User: Here is the target, ubiquitin-related modifier 1 from Vairimorpha: MIVKFSGSSDTTLNNKSYTMHNLKSVRDVFIQIHKDITVEFTNADGSIKDGVLCLLDDSDWELTNCYESDIKNVHTITLINTIHGG

And here is the starting nanobody: QVQLVESGGGLVQPGGSLRLSCAASGFPFHEYLFSWVRQAPGEGFEWVSSIDYDGSTRDGDSAKGRFTTSRDDAKNTLYLQMSNLQPEDTGVYYCATWRRSDGHPTKTSWGQGTQVTVSS

Folding the sequences together gives this model.
Amino acid sequence: MIVKFSGSSDTTLNNKSYTMHNLKSVRDVFIQIHKDITVEFTNADGSIKDGVLCLLDDSDWELTNCYESDIKNVHTITLINTIHGG
Amino acid sequence: QVQLVESGGGLVQPGGSLRLSCAASGFPFHEYLFSWVRQAPGEGFEWVSSIDYDGSTRDGDSAKGRFTTSRDDAKNTLYLQMSNLQPEDTGVYYCATWRRSDGHPTKTSWGQGTQVTVSS
């Protein structure tokens, strides 16, 4: 699984791909992002921050019920910060 | 309930200008913040700009110096004025909205997008 970011205040995150292995839920992905990559998009409990868009293979995660989305066949998760530290 | 409709895209030559509009309905426009995002062919989504309640803007690196975001609360419309367009600006442009709240969930709604093509 690949994770990508856009709209980060840390421009080194934008346009980079981060590989993650053996994660079973969106919540676990967001916890791992907070722990290992950046605190800008997600909280330590795996919740998404305000104004951050989540795409699962370029589809809005709300179409598959957000945190309840099945990511078994998802190749790419993209987080876009639309408020940029607001 | 929330609806966003982008328009104003088209074909332009390098160096040209376009003004995109995002017409909003189904919510109290003045209580919401807005962003422009774009997706180039074969690439991921890129944040372009955001605008706060008071008209203050924040611009992504690709937009600085060339694009101006504004809002007209009386018309429930968000604008993106683009100038000095280059082929790299080609893509589908979307408006997105969210409501700053006491730290909990921002409802995001996407329009269908408007195509911008910059080509000689």

Where does it sit?

Reply: It covers target strands bearing Leu53, Leu55 and Ile80, flanked by loops around Asp50 and Thr82 and a helical stretch at Trp61 and Glu62. Numbering is sequential along each chain, rather than by an antibody scheme. Every structure and every effect on binding here is computed, not measured. The best design so far is the parent for each swap.

User: The binder's Leu33, in CDR1, has no steady target contact, and Ser101, in CDR3, grazes the target's Asp50. Tell me whether Leu33→Glu + Ser101→Thr gains or loses affinity.

Reply: It gains predicted affinity and becomes the parent. Glu33 just brushes the target's Ile83, and Thr101 holds no contact. Elsewhere, binder Val37 meets Ile80, Arg58 hydrogen-bonds to Thr82's backbone, and Thr106 to Asp50. The benefit may be indirect, and neither swap can be credited alone.

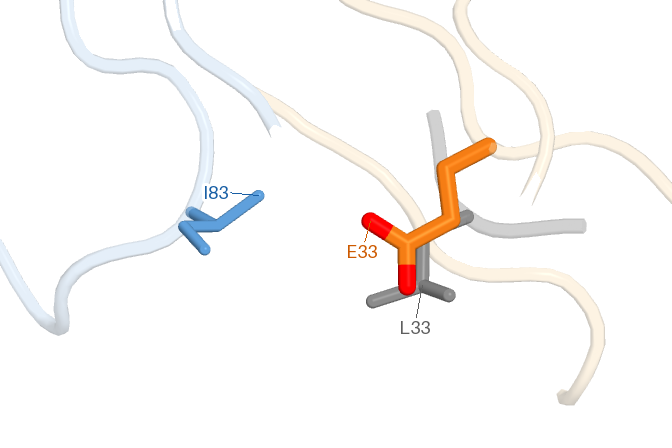
Leu33→Glu beside Ile83, with the old side chain gray, the new one orange and target residues blue. Dashes in these pictures mark polar contacts in a single prediction; the text counts only contacts that most of the models share.

User: Thr108, in CDR3, rests on the target's Leu53 and hydrogen-bonds to Glu62. Is Thr108→Phe a stronger binder?

Reply: Yes, stronger in the prediction, so it is carried forward. Phe108 lies against the target's Gly51, Val52, Leu53 and Thr82. Binder Thr106 and Trp110 gain hydrogen bonds to Gly51's backbone and Asp60, while the recent Val37 and Arg58 contacts go. Covering this largely nonpolar patch with a ring probably outweighs the lost bonds to Glu62.

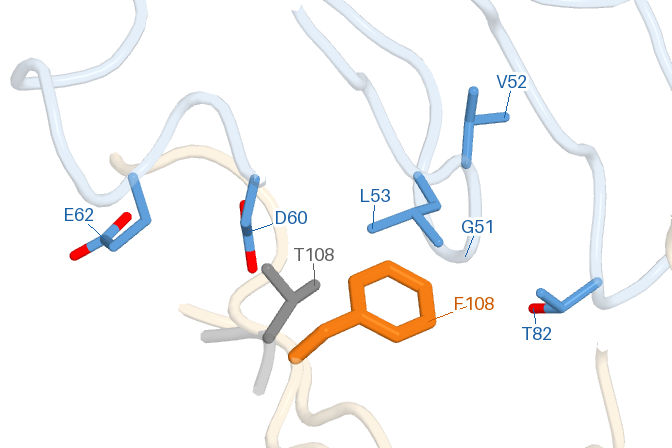
Thr108→Phe among Gly51, Val52, Leu53, Asp60, Glu62 and Thr82.

User: Suppose Phe108→Met replaced that ring on Gly51, Val52, Leu53 and Thr82. Would this be a poorer binder?

Reply: Yes, a far poorer one by prediction, with no reliable placement on the target. Methionine is hydrophobic but flexible, and may not substitute for a broad, rigid face.

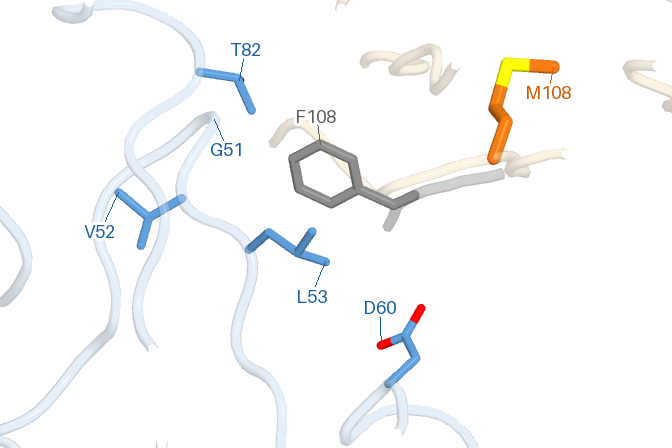
Phe108→Met overlaid on the parent's pose, near Gly51, Leu53 and Thr82.

User: Arg58, in CDR2, now touches the target's Gly86, and Lys107, in CDR3, forms a salt bridge with Glu62. Does Arg58→Leu + Lys107→Tyr gain or lose affinity?

Reply: It loses a great deal of predicted affinity, and its position becomes uncertain. Removing two positive charges beside an acidic site could be responsible, but the swaps cannot be separated.

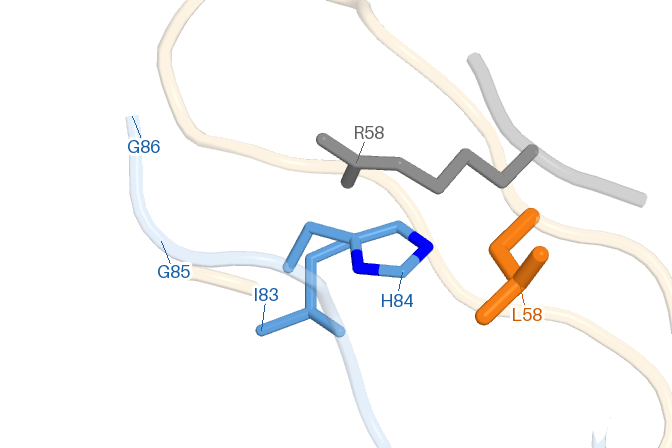
Arg58→Leu near Ile83, His84, Gly85 and Gly86.

User: Back at the ring lying over the target's Gly51 and Leu53, is Phe108→Glu stronger?

Reply: No, it is predicted to be much weaker, with no dependable pose. Burying a carboxylate on nonpolar surface is costly, and the target's nearby Asp60 may repel it.

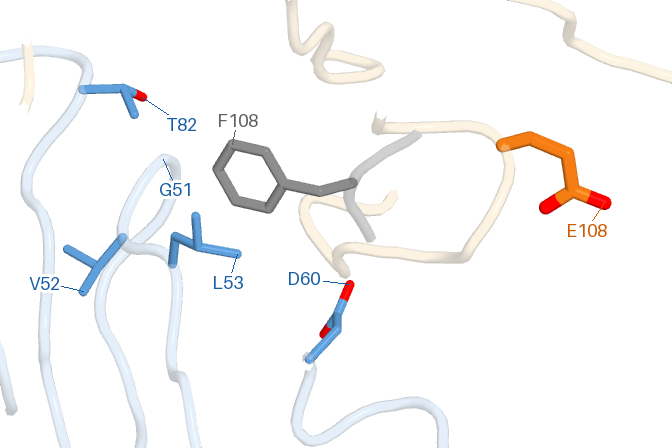
Phe108→Glu overlaid on the parent's pose, near Gly51, Leu53, Asp60 and Thr82.

User: Suppose Arg58→Trp + Phe108→Glu were present, changing both the Gly86 contact and the one over Leu53. Would binding be poorer?

Reply: Yes, far poorer in the model. The nanobody shifts, Trp58 settles on the target's His84 and Gly85, and Glu108 finds no lasting partner. Binder Arg100 loses its salt bridge to Asp50, and Pro105 leaves Trp61. Glu108 is very damaging alone, so this only shows that Trp58 does not rescue it.

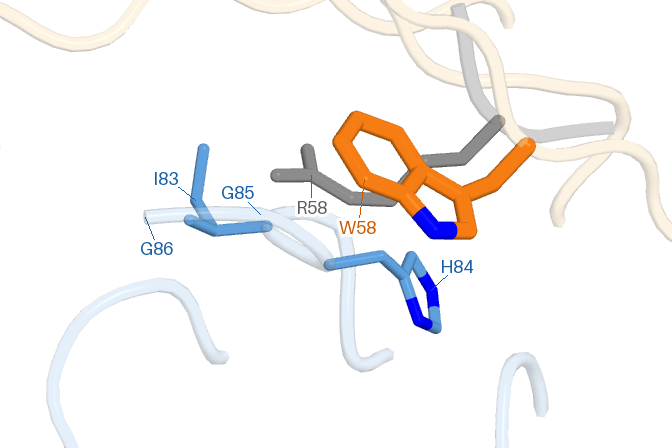
Arg58→Trp near Ile83, His84, Gly85 and Gly86.

User: Asp59, in CDR2, has no steady contact, while Pro105, in CDR3, nestles against the target's Trp61, Cys66 and Tyr67. Tell me how Asp59→Pro + Pro105→Leu affects affinity.

Reply: Predicted affinity falls sharply, and no trustworthy pose emerges. Proline stacks well on aromatic rings and stiffens loops, so losing it at 105 could hurt, as could adding it at 59.

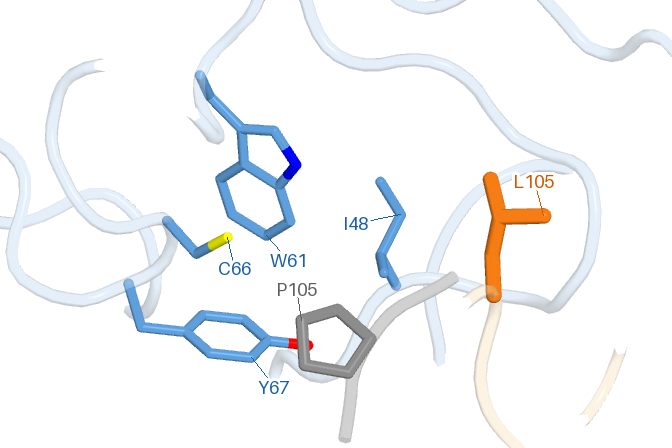
Pro105→Leu overlaid on the parent's pose, near Ile48, Trp61, Cys66 and Tyr67.

User: Is Phe108→Ile, on the target patch of Gly51, Val52, Leu53 and Thr82, a stronger binder?

Reply: No, it is expected to be far weaker and cannot be placed with confidence. Together with methionine, this suggests that shape matters beyond hydrophobicity. Even the original threonine avoids such a collapse, perhaps through its bonds to Glu62.

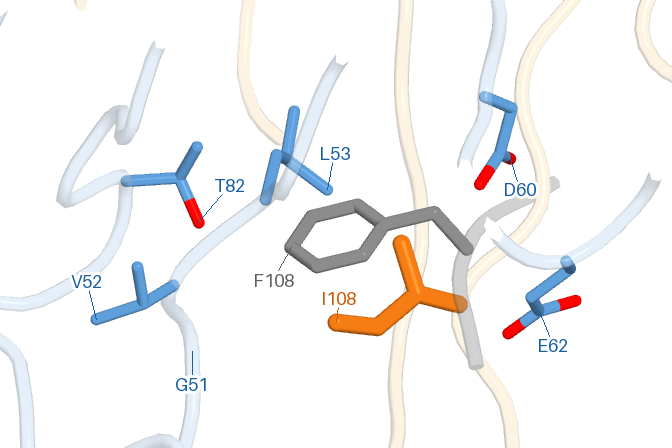
Phe108→Ile among Gly51, Val52, Leu53, Asp60, Glu62 and Thr82.

User: Pro28, in CDR1, makes no regular target contact. Would Pro28→Thr make a poorer binder?

Reply: No, it is modelled as about as good as before, and the parent stays. Thr28 also lies clear of the target, which likely explains the indifference.

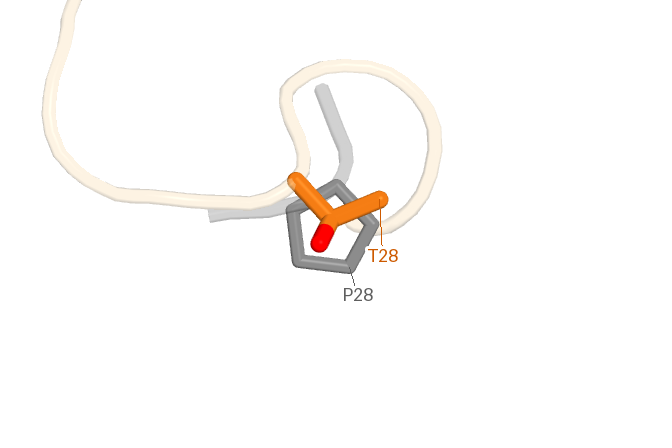
Pro28→Thr, with no target residue close enough to draw.

User: Trp98, in CDR3, leans on the target's Asp50, Gly51 and Ile83. Does Trp98→Ala gain or lose affinity?

Reply: It loses heavily in the prediction, leaving the pose unresolved. A methyl group presumably cannot span the two target loops that the indole bridges.

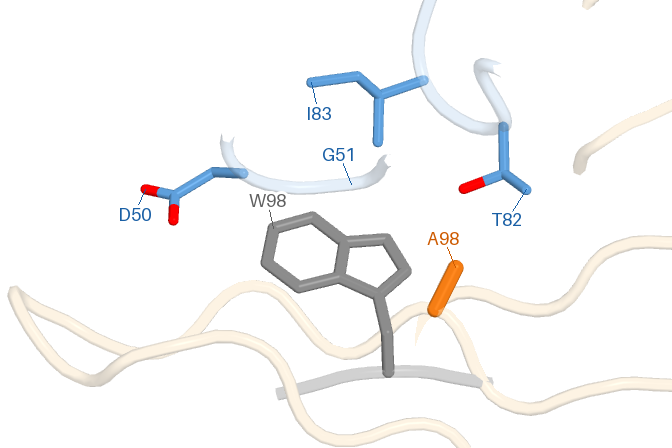
Trp98→Ala near Asp50, Gly51, Thr82 and Ile83.

User: Lys107 pairs with the target's Glu62. Is Lys107→Pro stronger?

Reply: No, computed binding is much weaker, with no convincing pose. Both designs lacking this lysine fare badly, consistent with a useful salt bridge, although proline may also distort the backbone next to binder Phe108.

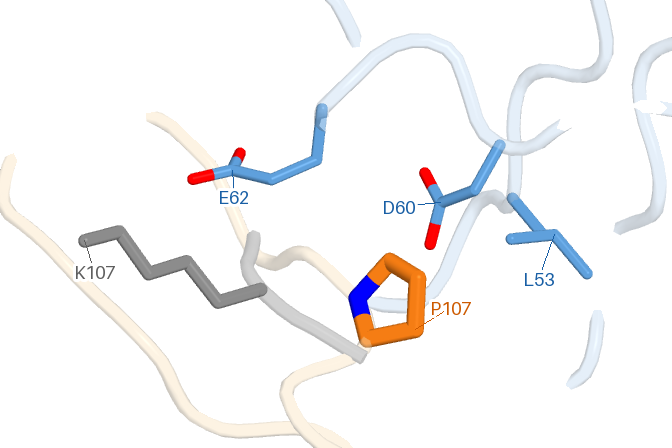
Lys107→Pro overlaid on the parent's pose, near Leu53, Asp60 and Glu62.

User: Thr106, in CDR3, hydrogen-bonds to the target's Asp50 and the backbone of Gly51. Suppose Thr106→Ile were present. Would binding suffer?

Reply: Yes, it is predicted to be poorer, though less drastically. Ile106 only presses against Asp50, while binder Trp47 and Arg58 pick up contacts with His84 and Ile83. Both hydrogen bonds vanish, suggesting this spot needs the hydroxyl.

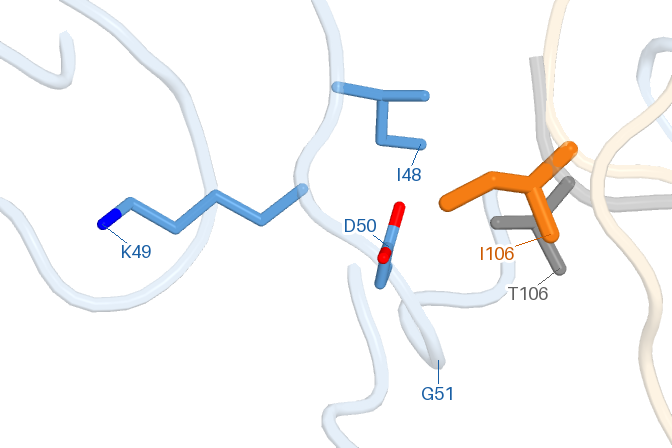
Thr106→Ile beside Ile48, Lys49, Asp50 and Gly51.

User: Trp98 covers the target's Asp50, Gly51 and Ile83, and Pro105 meets Trp61, Cys66 and Tyr67. Tell me whether Trp98→Gln + Pro105→Ile gains or loses affinity.

Reply: It loses much of its predicted affinity. Gln98 hydrogen-bonds to Gly51's backbone, and Ile105 merely skims Cys66. Two well-packed patches are given up at once, so either could account for the drop.

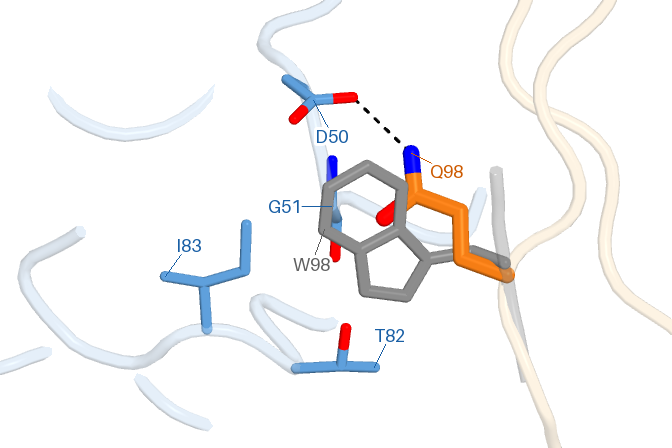
Trp98→Gln near Asp50, Gly51, Thr82 and Ile83.

User: Is Trp98→Ser, at that same contact with Asp50, Gly51 and Ile83, a stronger binder?

Reply: No, it comes out far weaker in the model. Ser98 hydrogen-bonds to the target's Thr82, and binder Arg99 reaches Ile83, but Arg100 loses Asp50 and Pro105 loses Trp61 and Cys66. The tryptophan's bulk seems to help hold CDR3 in place.

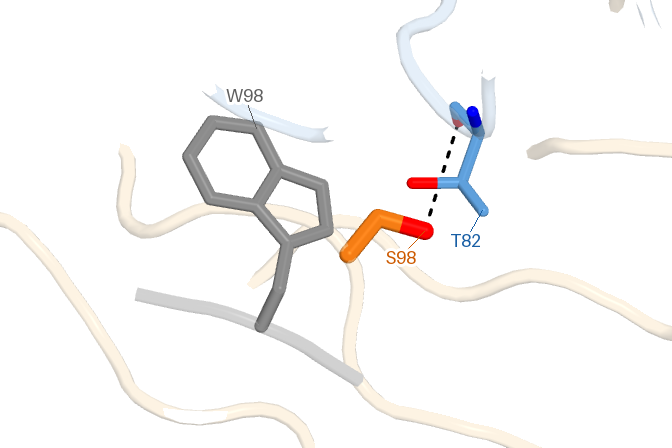
Trp98→Ser beside Thr82, with the parent overlaid on the variant's pose.

User: The binder's Ser50, in CDR2, hydrogen-bonds to the backbone of the target's Thr82. Would Ser50→Lys make a poorer binder?

Reply: Yes, a much poorer one by prediction. Lys50 lies against Ile83 and the hydrogen bond is gone. A long, charged side chain probably fits badly where a small hydroxyl reaches the backbone.

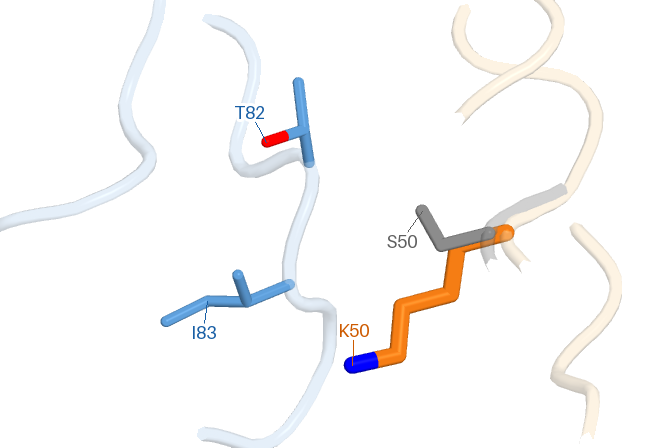
Ser50→Lys beside Thr82 and Ile83.

User: His104, in CDR3, has no steady contact, and Thr106 bonds to the target's Asp50 and Gly51. Does His104→Gly + Thr106→Ser gain or lose affinity?

Reply: It gains predicted affinity and becomes the parent. Ser106 keeps both hydrogen bonds, Gly104 makes no contact, and binder Trp47 adds packing on the target's Ser6. Smaller residues may ease the loop's fit, but the contacts do not show which swap helps.

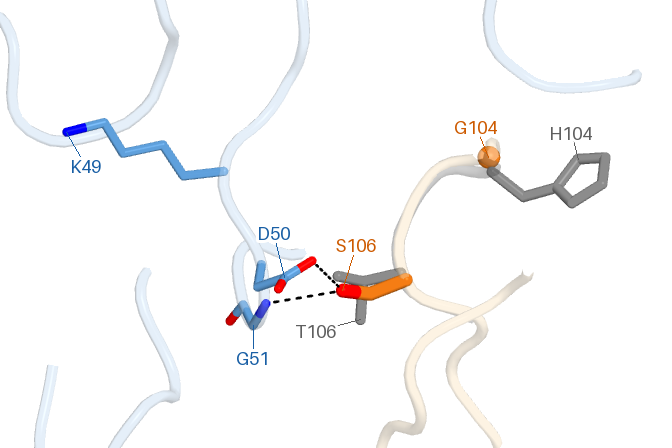
His104→Gly + Thr106→Ser near Lys49, Asp50 and Gly51.

User: Ala96, at the base of CDR3, has no lasting target contact. Is Ala96→Leu a stronger binder?

Reply: Yes, it is predicted to be stronger and is kept. Leu96 lightly touches the target's Leu53 and Thr82. It may fill space beside binder Phe108, though such faint contacts explain little.

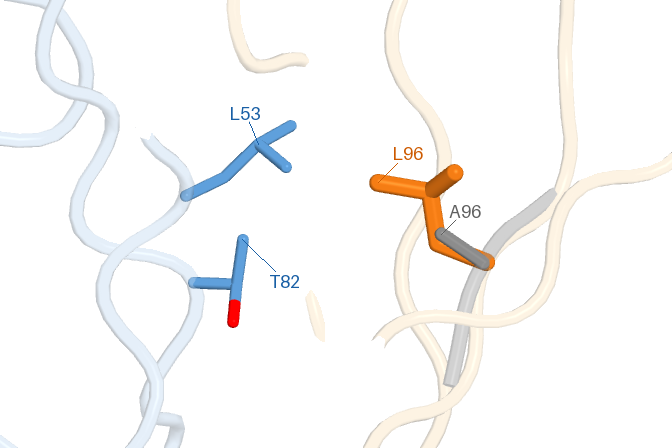
Ala96→Leu near Leu53 and Thr82.

User: Which design is best overall?

Reply: This one, carrying Leu33→Glu + Ala96→Leu + Ser101→Thr + His104→Gly + Thr106→Ser + Thr108→Phe. It is predicted to bind far better than the start, with a confidently modelled interface.

Its sequence is: QVQLVESGGGLVQPGGSLRLSCAASGFPFHEYEFSWVRQAPGEGFEWVSSIDYDGSTRDGDSAKGRFTTSRDDAKNTLYLQMSNLQPEDTGVYYCLTWRRTDGGPSKFSWGQGTQVTVSS

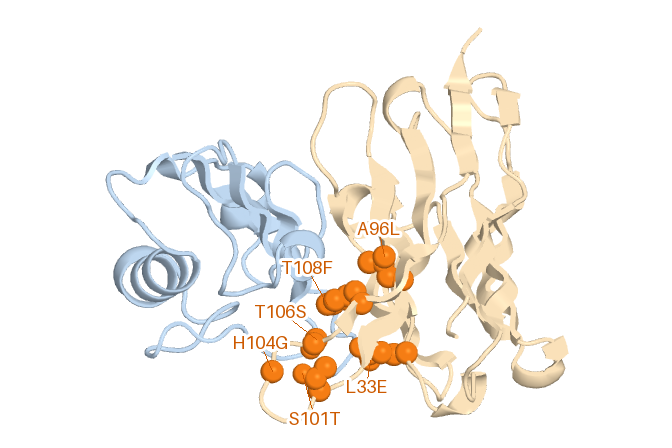
The final complex, with the target pale blue, the binder pale orange and changed side chains as orange spheres.

User: What does this target want from a binder?

Reply: The predictions favor aromatic bulk at the center: binder Phe108 over the target's Gly51, Val52, Leu53 and Thr82, Trp98 between Gly51 and Ile83, and leucine at nearby position 96. They favor small hydroxyls at binder positions 50 and 106, bonding to the Thr82 and Gly51 backbones, and positive charges at 100 and 107, facing Asp50 and Glu62.

Binder Pro105 against Trp61 and Tyr67, and Arg58 bonding to the backbone of Gly7, Asn81 and Ile83, look worth keeping, though neither is changed alone. Framework Phe45, Trp47 and Trp110 remain untested but cover the target's strands throughout.

The predictions disfavor aliphatic or acidic replacements at 108, shrinking 98, lysine at 50, isoleucine at 106 and proline at 107.